The target is the small ribosomal subunit protein bS6m from Sordariomycetes: MLYEIIGIARPGNIAEIKELVLTAGQLVLRNGGVIRDISNWGVFLLPSPISKHQVRHRRGHYFVMRYDAGVQAHAIVRDNLAIDPRILRSTGVKLGNGKLDNLSKFGKIPWRSLE

The starting binder is an antibody Fv: VH: QITLKESGPTLVKPTQTLTLTCTFSGFSLSTGPVLVSWIRQPPGKALEWLALIIGGFVYPNNPSLKSRLTVTKDTSKNQVVLTMTNMDPVDTATYYCARLSNDLYAEYWGQGTLVTVSS VL: DIQMTQSPSSLSTSVGDRVTITCRASQGIDDFVAWYQQKPGKAPKLLIYEASTLQSGVASRFSGSGSGTDFTFTISSLQPEDVATYFCQQYYKVPYTFGQGTKLEIK

Predicted starting complex, target first:
């Protein structure tokens, strides 16, 4: 099944984002899944501040993972992100009716500071 | 150049459901972050923010609109779709879609479409 | 919800005059204020964001200032093409809200 996870991480440390994505990707692979896409969307203002661990965040770093996995593998990845203190918010969805709508190639997105 | 265009019916009867489509050019909804908003303006009145769509998250303006609003995207058509149920004459307005900056102010606006709710 | 109280509601003045419009937030919103110009029958146009930052392509006679709760929008020398309604807007937190607008006319 094709799944998408959108995560919002605390900003300011790209190495944390790389570690989050690497760990989640390894969980997908170890549980028999296939990575389709990983996207670094960058840092955006949050529509309302999010407080986590007594820190008030105005901005979040958005990233996206798309992968094929079984239901249990998806649940493991989703639950791992949900408890991570570096994650401000995350959401996971099953894409479409199990079809991949192949509109175009996903572009290469360099991992670098947006400052 | 990023451009946006609203499309949908110009006349709707009370209690009916309104469906408006925002079509993007110069930006792809499939490869970039979705930073979109719906905004309306009753004739001669102030602007009212209806919803923000940030990534995969939708933020409605207030509780009464939350129950009436659905926002979806169609990446194959490069469109964002607003559905608003139980239309009333007070909902008569020009409806705009807008592309937001990363700091969520409205950088690019569609031309707007007037929707009249009348018997 | 954050209320944005804009004044004056209308203003009539002469070409070349300095125009000042104010906007007050019902709570502190730092500098998360945008100003928009709307001409009759047209979509709003962004002029200023972050209370004081001029949008690219906007004439330098437009400026903004303020932080916290009190914000000011200024046209240093009014031009005929500046006849419009002007709105402030907070984007500090949802729901985002607009001022009621200031209708600017030339005598």
């Amino acid at each position: 099944m094709l799944y998408e996870i959108i995560g919002i991480a605390r900003p300011g440390n790209i190495a944390e984002i790389k570690e989050l994505v690497l760990t989640a990707g390894q969980l997908v692979l170890r549980n028999g899944g296939v990575i389709r896409d990983i996207s670094n969307w960058g840092v955006f203002l949050l529509p309302s501040p999010i407080s986590k661990h007594q820190v008030r965040h105005r901005r979040g770093h958005y990233f996206v993972m798309r992968y094929d996995a079984g239901v249990q593998a998806h649940a493991i990845v989703r639950d791992n992100l949900a408890i991570d203190p570096r994650i401000l918010r995350s959401t996971g969805v099953k894409l479409g009716n199990g079809k991949l709508d192949n509109l175009s190639k996903f572009g290469k997105i360099p991992w670098r500071s947006l400052e | 150049q990023i451009t946006l265009k609203e499309s949908g019916p110009t006349l709707v009867k009370p209690t009916q459901t309104l469906t408006l489509t925002c079509t993007f050019s110069g930006f792809s909804l499939s490869t970039g972050p979705v930073l979109v908003s719906w905004i309306r303006q009753p004739p001669g009145k102030a602007l009212e923010w209806l919803a923000l769509i940030i990534g995969g998250f939708v933020y409605p303006n207030n509780p009464s609109l939350k129950s009436r609003l659905t926002v979806t995207k169609d990446t194959s058509k490069n469109q964002v779709v607003l559905t608003m149920t139980n239309m009333d004459p007070v909902d008569t307005a020009t409806y705009y879609c807008a592309r937001l900056s990363n700091d969520l102010y409205a950088e690019y606006w569609g031309q707007g479409t007037l929707v009249t709710v009348s018997s | 919800d954050i209320q944005m109280t804009q004044s004056p509601s209308s203003l009539s003045t002469s070409v070349g005059d300095r125009v000042t419009i104010t906007c007050r937030a019902s709570q502190g919103i730092d500098d998360f204020v945008a100003w928009y110009q709307q001409k009759p029958g047209k979509a709003p146009k962004l002029l200023i964001y972050e209370a004081s930052t001029l949008q690219s392509g906007v004439a330098s006679r437009f400026s903004g200032s303020g932080s916290g709760t009190d914000f000011t929008f200024t046209i240093s020398s009014l031009q005929p093409e500046d006849v419009a309604t002007y709105f402030c807007q907070q984007y500090y937190k949802v729901p985002y809200t607009f001022g009621q607008g200031t209708k600017l006319e030339i005598k």

The site includes strand residues such as E4, I6, W41, F44, L45, R56, R59, Y62 and R89, and loop residues such as P47, S48, R58 and L95. Target residues have no prefix, while H: and L: mark the binder's heavy and light chains, each numbered sequentially. All structures and binding outcomes here are computed, not measured. Each design is built from and compared with the parent, the best design so far.

What happens when H:P33F replaces a proline against W41 and F44, and L:F32W enlarges a ring touching L45 and R58?

Prediction: The design ranks worse. It cannot be placed reliably on the target, so contacts offer no explanation and neither change can be singled out.

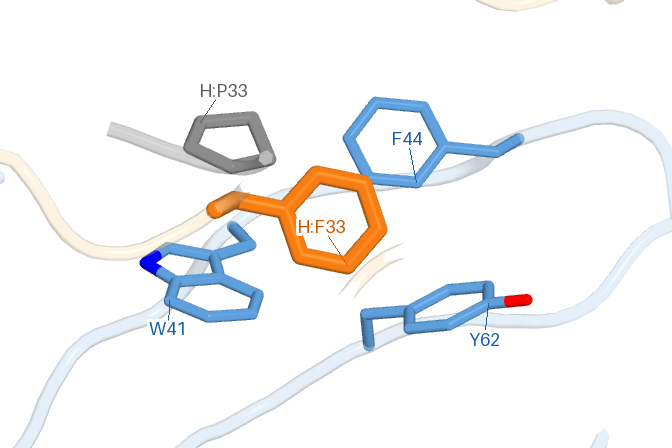
H:P33F laid onto the parent's pose near W41, F44 and Y62, with the old side chain gray, the new one orange and target residues blue. Only one of the repeated predictions is pictured each time, with dashes for its possible hydrogen bonds; the text goes by what most predictions agree on, which may be fewer bonds.

How does L:F32R fare, putting arginine where the ring meets L45 and R58?

Prediction: It underperforms in silico. The pose shifts, and the arginine lies near R58 and R59, where like charges probably repel.

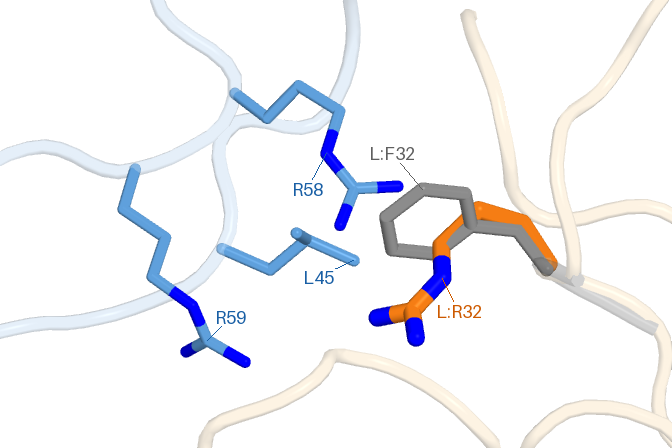
L:F32R near L45, R58 and R59, with the parent laid onto the new pose.

H:L35 touches F44, while H:G55 only grazes I6 and W41. What follows from H:L35I with H:G55A?

Prediction: The ranking is about level, and the parent stays. In a shifted pose, isoleucine keeps F44 and alanine reaches W41, Y62 and F106. H:I54 gains F44, but H:L35I and H:G55A come with lost light-chain contacts at S48, which may offset the gains.

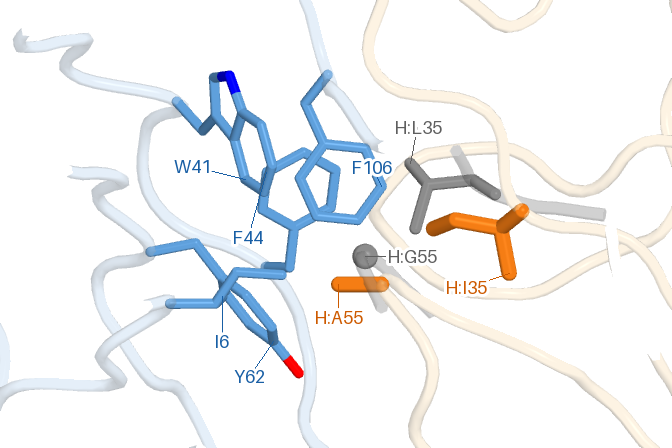
H:G55A and H:L35I with I6, W41, F44, Y62 and F106.

H:D103 forms a salt bridge with R59, and L:Y92 hydrogen-bonds to R56 and, through its backbone, to R58. What do H:D103F and L:Y92R do together?

Prediction: This design is expected to be a far weaker binder, and its pose is uncertain. Removing an acid and adding a positive charge plausibly suits this arginine-rich patch poorly, though the two effects are not separated.

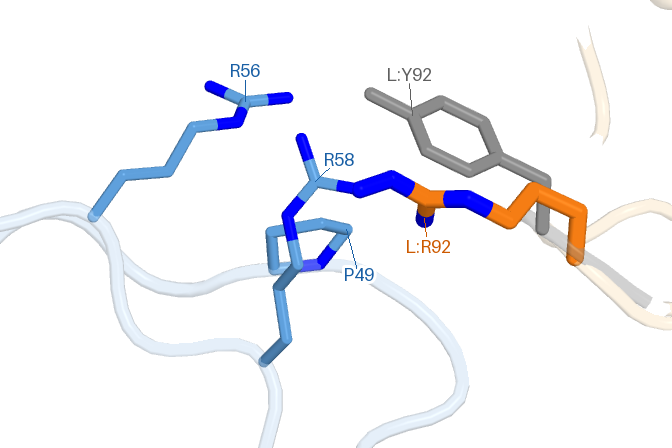
L:Y92R with P49, R56 and R58.

Where does H:P33S land, with serine replacing the proline against W41 and F44?

Prediction: It ranks about the same and is not kept. The pose shifts and serine touches only F44, suggesting that the proline's contact with W41 is dispensable.

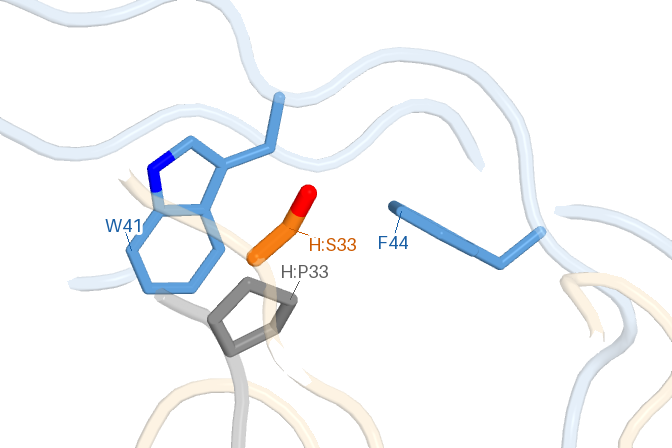
H:P33S beside W41 and F44.

In CDR-H3, H:N102 rests against F44 and shares a backbone hydrogen bond with L45. What is the effect of H:N102R?

Prediction: It comes out ahead in the prediction and becomes the parent. Arginine keeps both contacts and adds a hydrogen bond to the W41 backbone, a likely benefit of its longer reach.

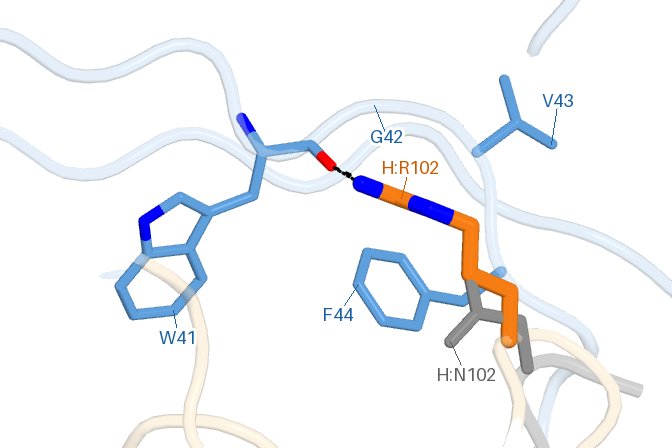
H:N102R with W41, G42, V43 and F44.

L:Y91, in CDR-L3, lies against L45. How does L:Y91W compare?

Prediction: It ranks worse. Tryptophan still touches L45, so the contacts leave the drop unexplained.

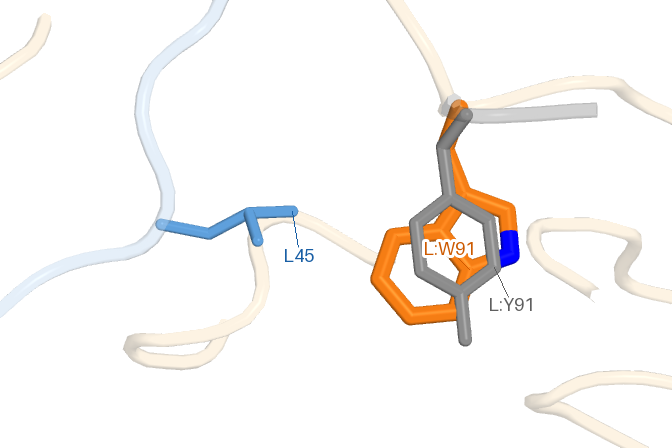
L:Y91W beside L45.

What about L:Y96A, which trims a tyrosine that just brushes L46 and P47?

Prediction: A weaker binder is expected. Alanine makes no lasting contact, the pose shifts, and the L:V94 backbone loses its hydrogen bond to S48. The ring may help hold CDR-L3 against the target loop.

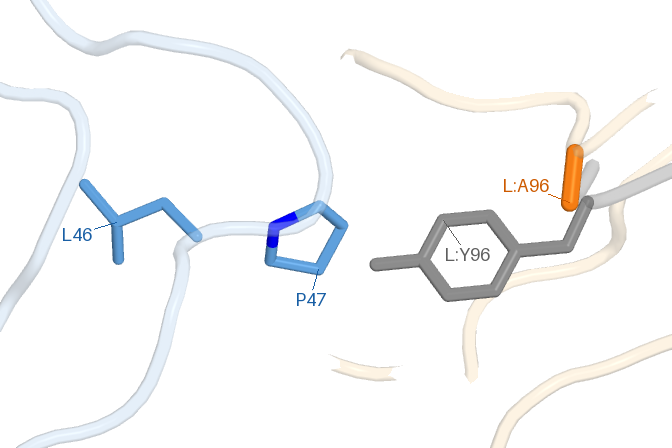
L:Y96A near L46 and P47.

H:P60 has no consistent target contact, and L:F32 touches L45 and R58. What comes of pairing H:P60E with L:F32Y?

Prediction: The pair outperforms the parent in silico, and both changes carry forward. Glutamate forms a salt bridge with R89, while tyrosine keeps the old ring's contacts. As the pose shifts, the H:Y59 backbone bonds to R89, and H:F57 trades I8 and Y62 for E4 and V93. The new charge pair may contribute, but neither change is tested alone.

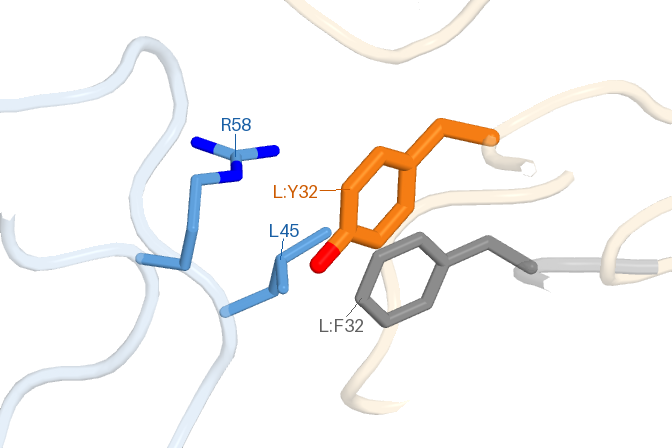
L:F32Y with L45 and R58.

How does H:L35E do, placing an acid where leucine meets F44?

Prediction: It ranks far worse. Glutamate still touches F44, and although some contacts appear elsewhere, the H:Y59 backbone loses its bond to R89. The likely cost is shielding a charge from water against a nonpolar ring.

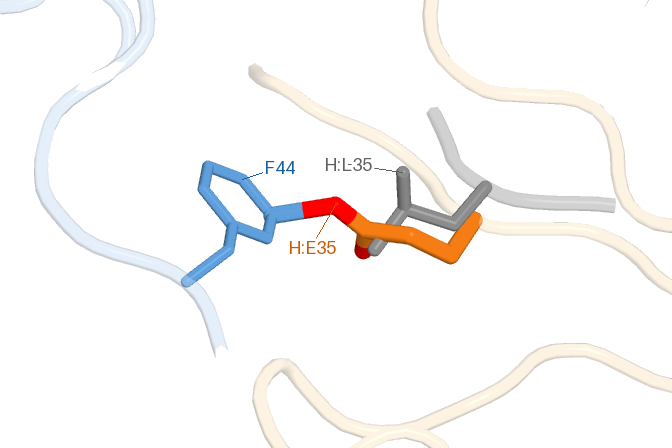
H:L35E beside F44.

H:I54, in CDR-H2, sits against W41 and Y62. What does H:I54L do?

Prediction: It roughly ties with the parent, which stays. Leucine keeps both contacts and adds I6, while contact with E4 passes from H:F57 to the H:G56 backbone. Either aliphatic shape seems to suit this nonpolar patch.

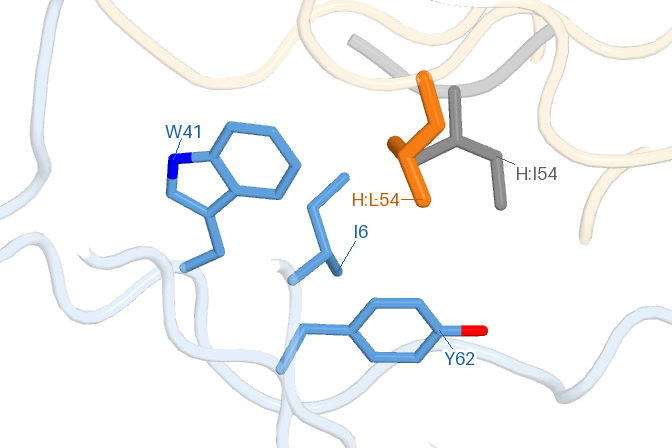
H:I54L with I6, W41 and Y62.

H:R102 touches F44 and bonds to the W41 backbone, and H:D103 pairs with R59. What results from H:R102V plus H:D103I?

Prediction: The rank hardly moves, and neither change is kept. Both polar links disappear, but valine touches F44 and isoleucine meets L45, so nonpolar contact may make up the difference.

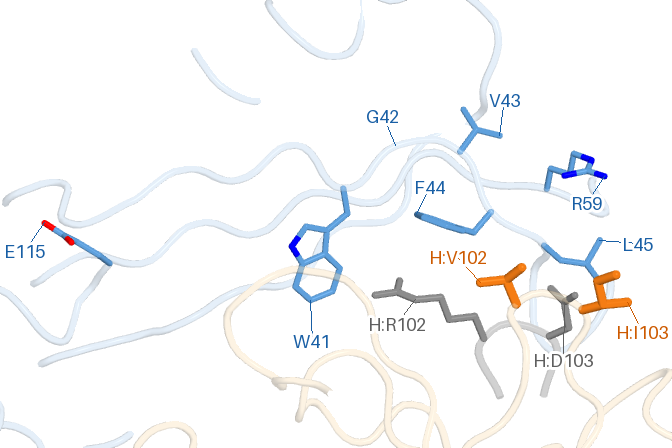
H:R102V and H:D103I with target residues including W41, F44, L45 and R59.

H:L104 contacts L45 and P47. Where does H:L104M place?

Prediction: It ranks better and is the new parent. Methionine keeps those contacts and adds F44, perhaps because an unbranched, flexible chain fits more closely. The pose shifts too, bringing H:I54 to P47 and moving H:F57 from E4 and V93 to I8 and R89.

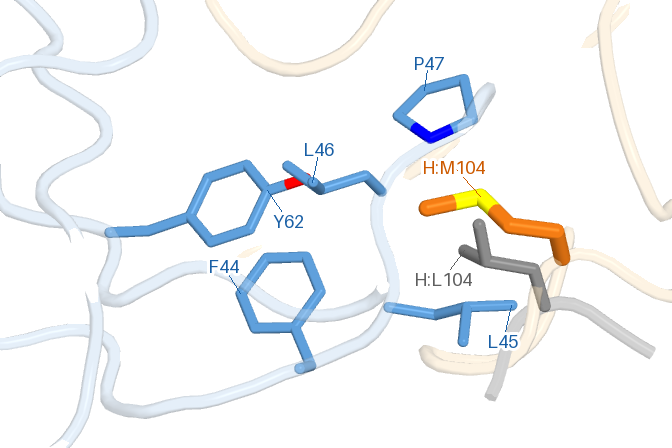
H:L104M with F44, L45, L46, P47 and Y62.

H:R102 engages W41, F44 and L45, while L:V94 lies on P47 and makes backbone hydrogen bonds to P47 and S48. How do H:R102I and L:V94Y fare together?

Prediction: They come out behind in the prediction. Tyrosine keeps valine's contacts, but isoleucine lacks the W41 bond, and in the shifted pose H:L35 leaves F44. These losses may matter, though the design with H:R102V gave up the same bond and held level, so the cause is unclear.

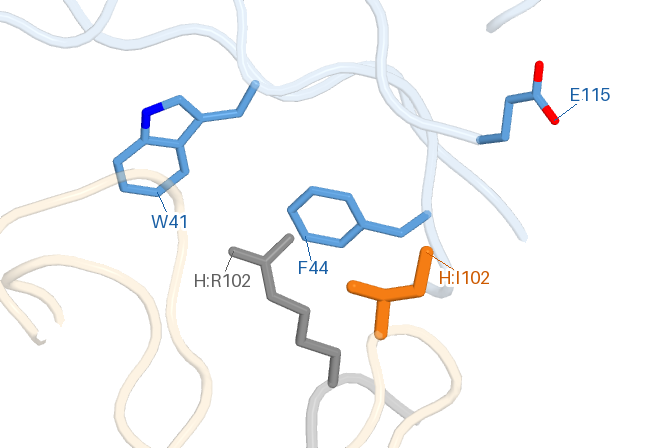
H:R102I with W41, F44 and E115.

H:G56 skims E4, I6, T91 and V93, and H:F57 contacts I6, I8, R89, S90 and T91. What happens with H:G56R and H:F57M?

Prediction: The design is expected to be a stronger binder, and both changes are kept. Arginine lies along E4, R66, L95 and L103, with a backbone hydrogen bond to E4, and methionine meets V93 and L95. H:Y59 gains I6, and H:E60 regains its salt bridge with R89. The broader contact apparently outweighs having a positive charge near R66.

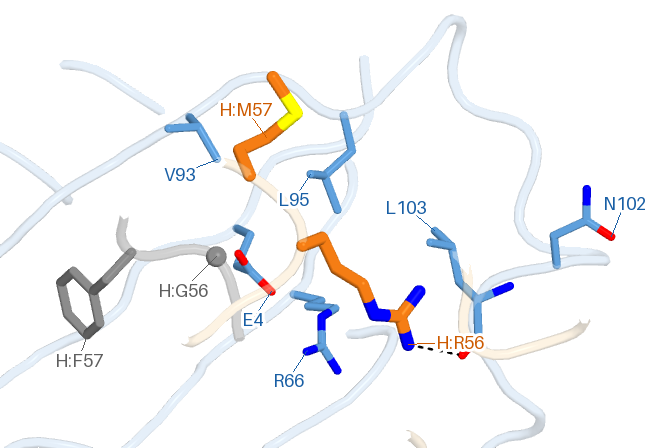
H:G56R and H:F57M near E4, R66, V93, L95 and L103, with the parent laid onto the new pose.

H:R56 spans E4, R66, L95 and L103, while L:Y92 touches P49 and bonds to the target's R56 and R58. What follows from H:R56G with L:Y92F?

Prediction: This pair underperforms in silico. Glycine holds no stable contact, and phenylalanine keeps P49 and R58 but lacks the hydroxyl to bond with R56. Either loss could be responsible.

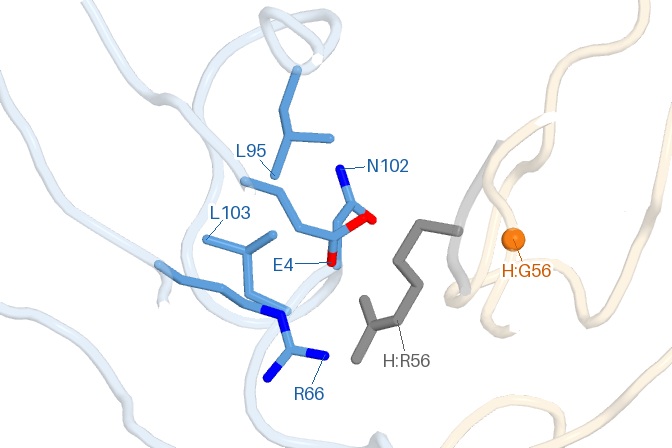
H:R56G with E4, R66, L95, N102 and L103.

H:E60 pairs with R89, and L:Y96 now rests on P47 and bonds to its backbone. How does H:E60D with L:Y96R compare?

Prediction: It comes out far behind in the prediction. The shorter aspartate misses R89, and the hydrogen bonds from H:Y59 to R89 and from H:R56 to E4 also go. Arginine preserves the P47 contacts. Losing hold of R89 is a plausible cause, but the added charge at L:96 may share the blame.

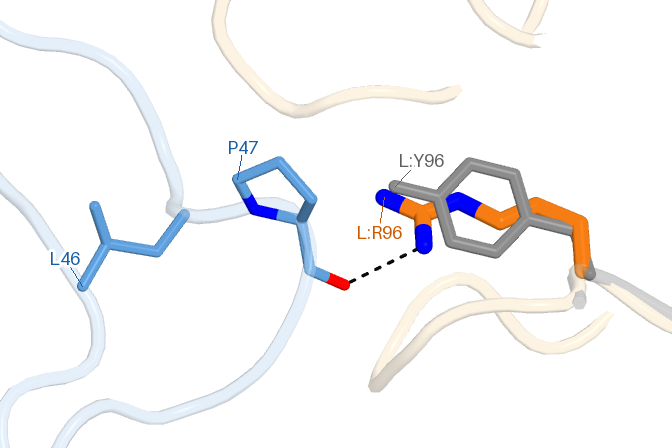
L:Y96R near L46 and P47, with the parent laid onto the new pose.

The best design overall carries H:G56R, H:F57M, H:P60E, H:N102R, H:L104M and L:F32Y. It ranks far better than the start, and its interface is predicted with confidence. Its sequence is: VH: QITLKESGPTLVKPTQTLTLTCTFSGFSLSTGPVLVSWIRQPPGKALEWLALIIGRMVYENNPSLKSRLTVTKDTSKNQVVLTMTNMDPVDTATYYCARLSRDMYAEYWGQGTLVTVSS VL: DIQMTQSPSSLSTSVGDRVTITCRASQGIDDYVAWYQQKPGKAPKLLIYEASTLQSGVASRFSGSGSGTDFTFTISSLQPEDVATYFCQQYYKVPYTFGQGTKLEIK

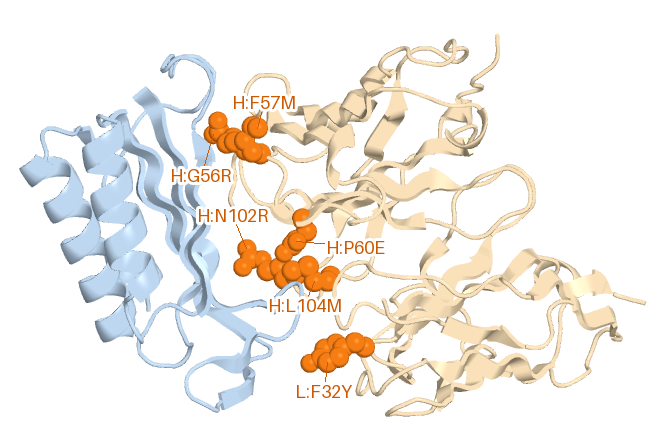
The final complex, with the target pale blue, the binder pale orange and side chains that differ from the start as orange spheres.

Against this target, the predictions favor nonpolar contact across W41, F44, L45 and P47. That means aliphatic side chains at H:35 and H:54, methionine at H:104, and tyrosines at L:91 and L:96. At H:102, arginine reaching the W41 backbone does better than asparagine, although a nonpolar pair at H:102 and H:103 does about as well as arginine with aspartate.

Around that center, they favor acids and hydrogen-bonding groups facing the target's arginines: H:E60 and H:Y59 at R89, H:D103 at R59, and L:D30 and L:Y92 at R56. L:Y32 covers L45 and R58, and H:R56 with H:M57 extends the interface to V93, L95 and L103. Support for these outer positions comes from paired changes or modelled contacts alone.

The predictions argue against an acid at H:35, a positive charge at L:32, tryptophan at L:91 and removal of the ring at L:96. They also strongly disfavor the combinations that remove or shorten a salt-bridging acid while adding arginine to CDR-L3.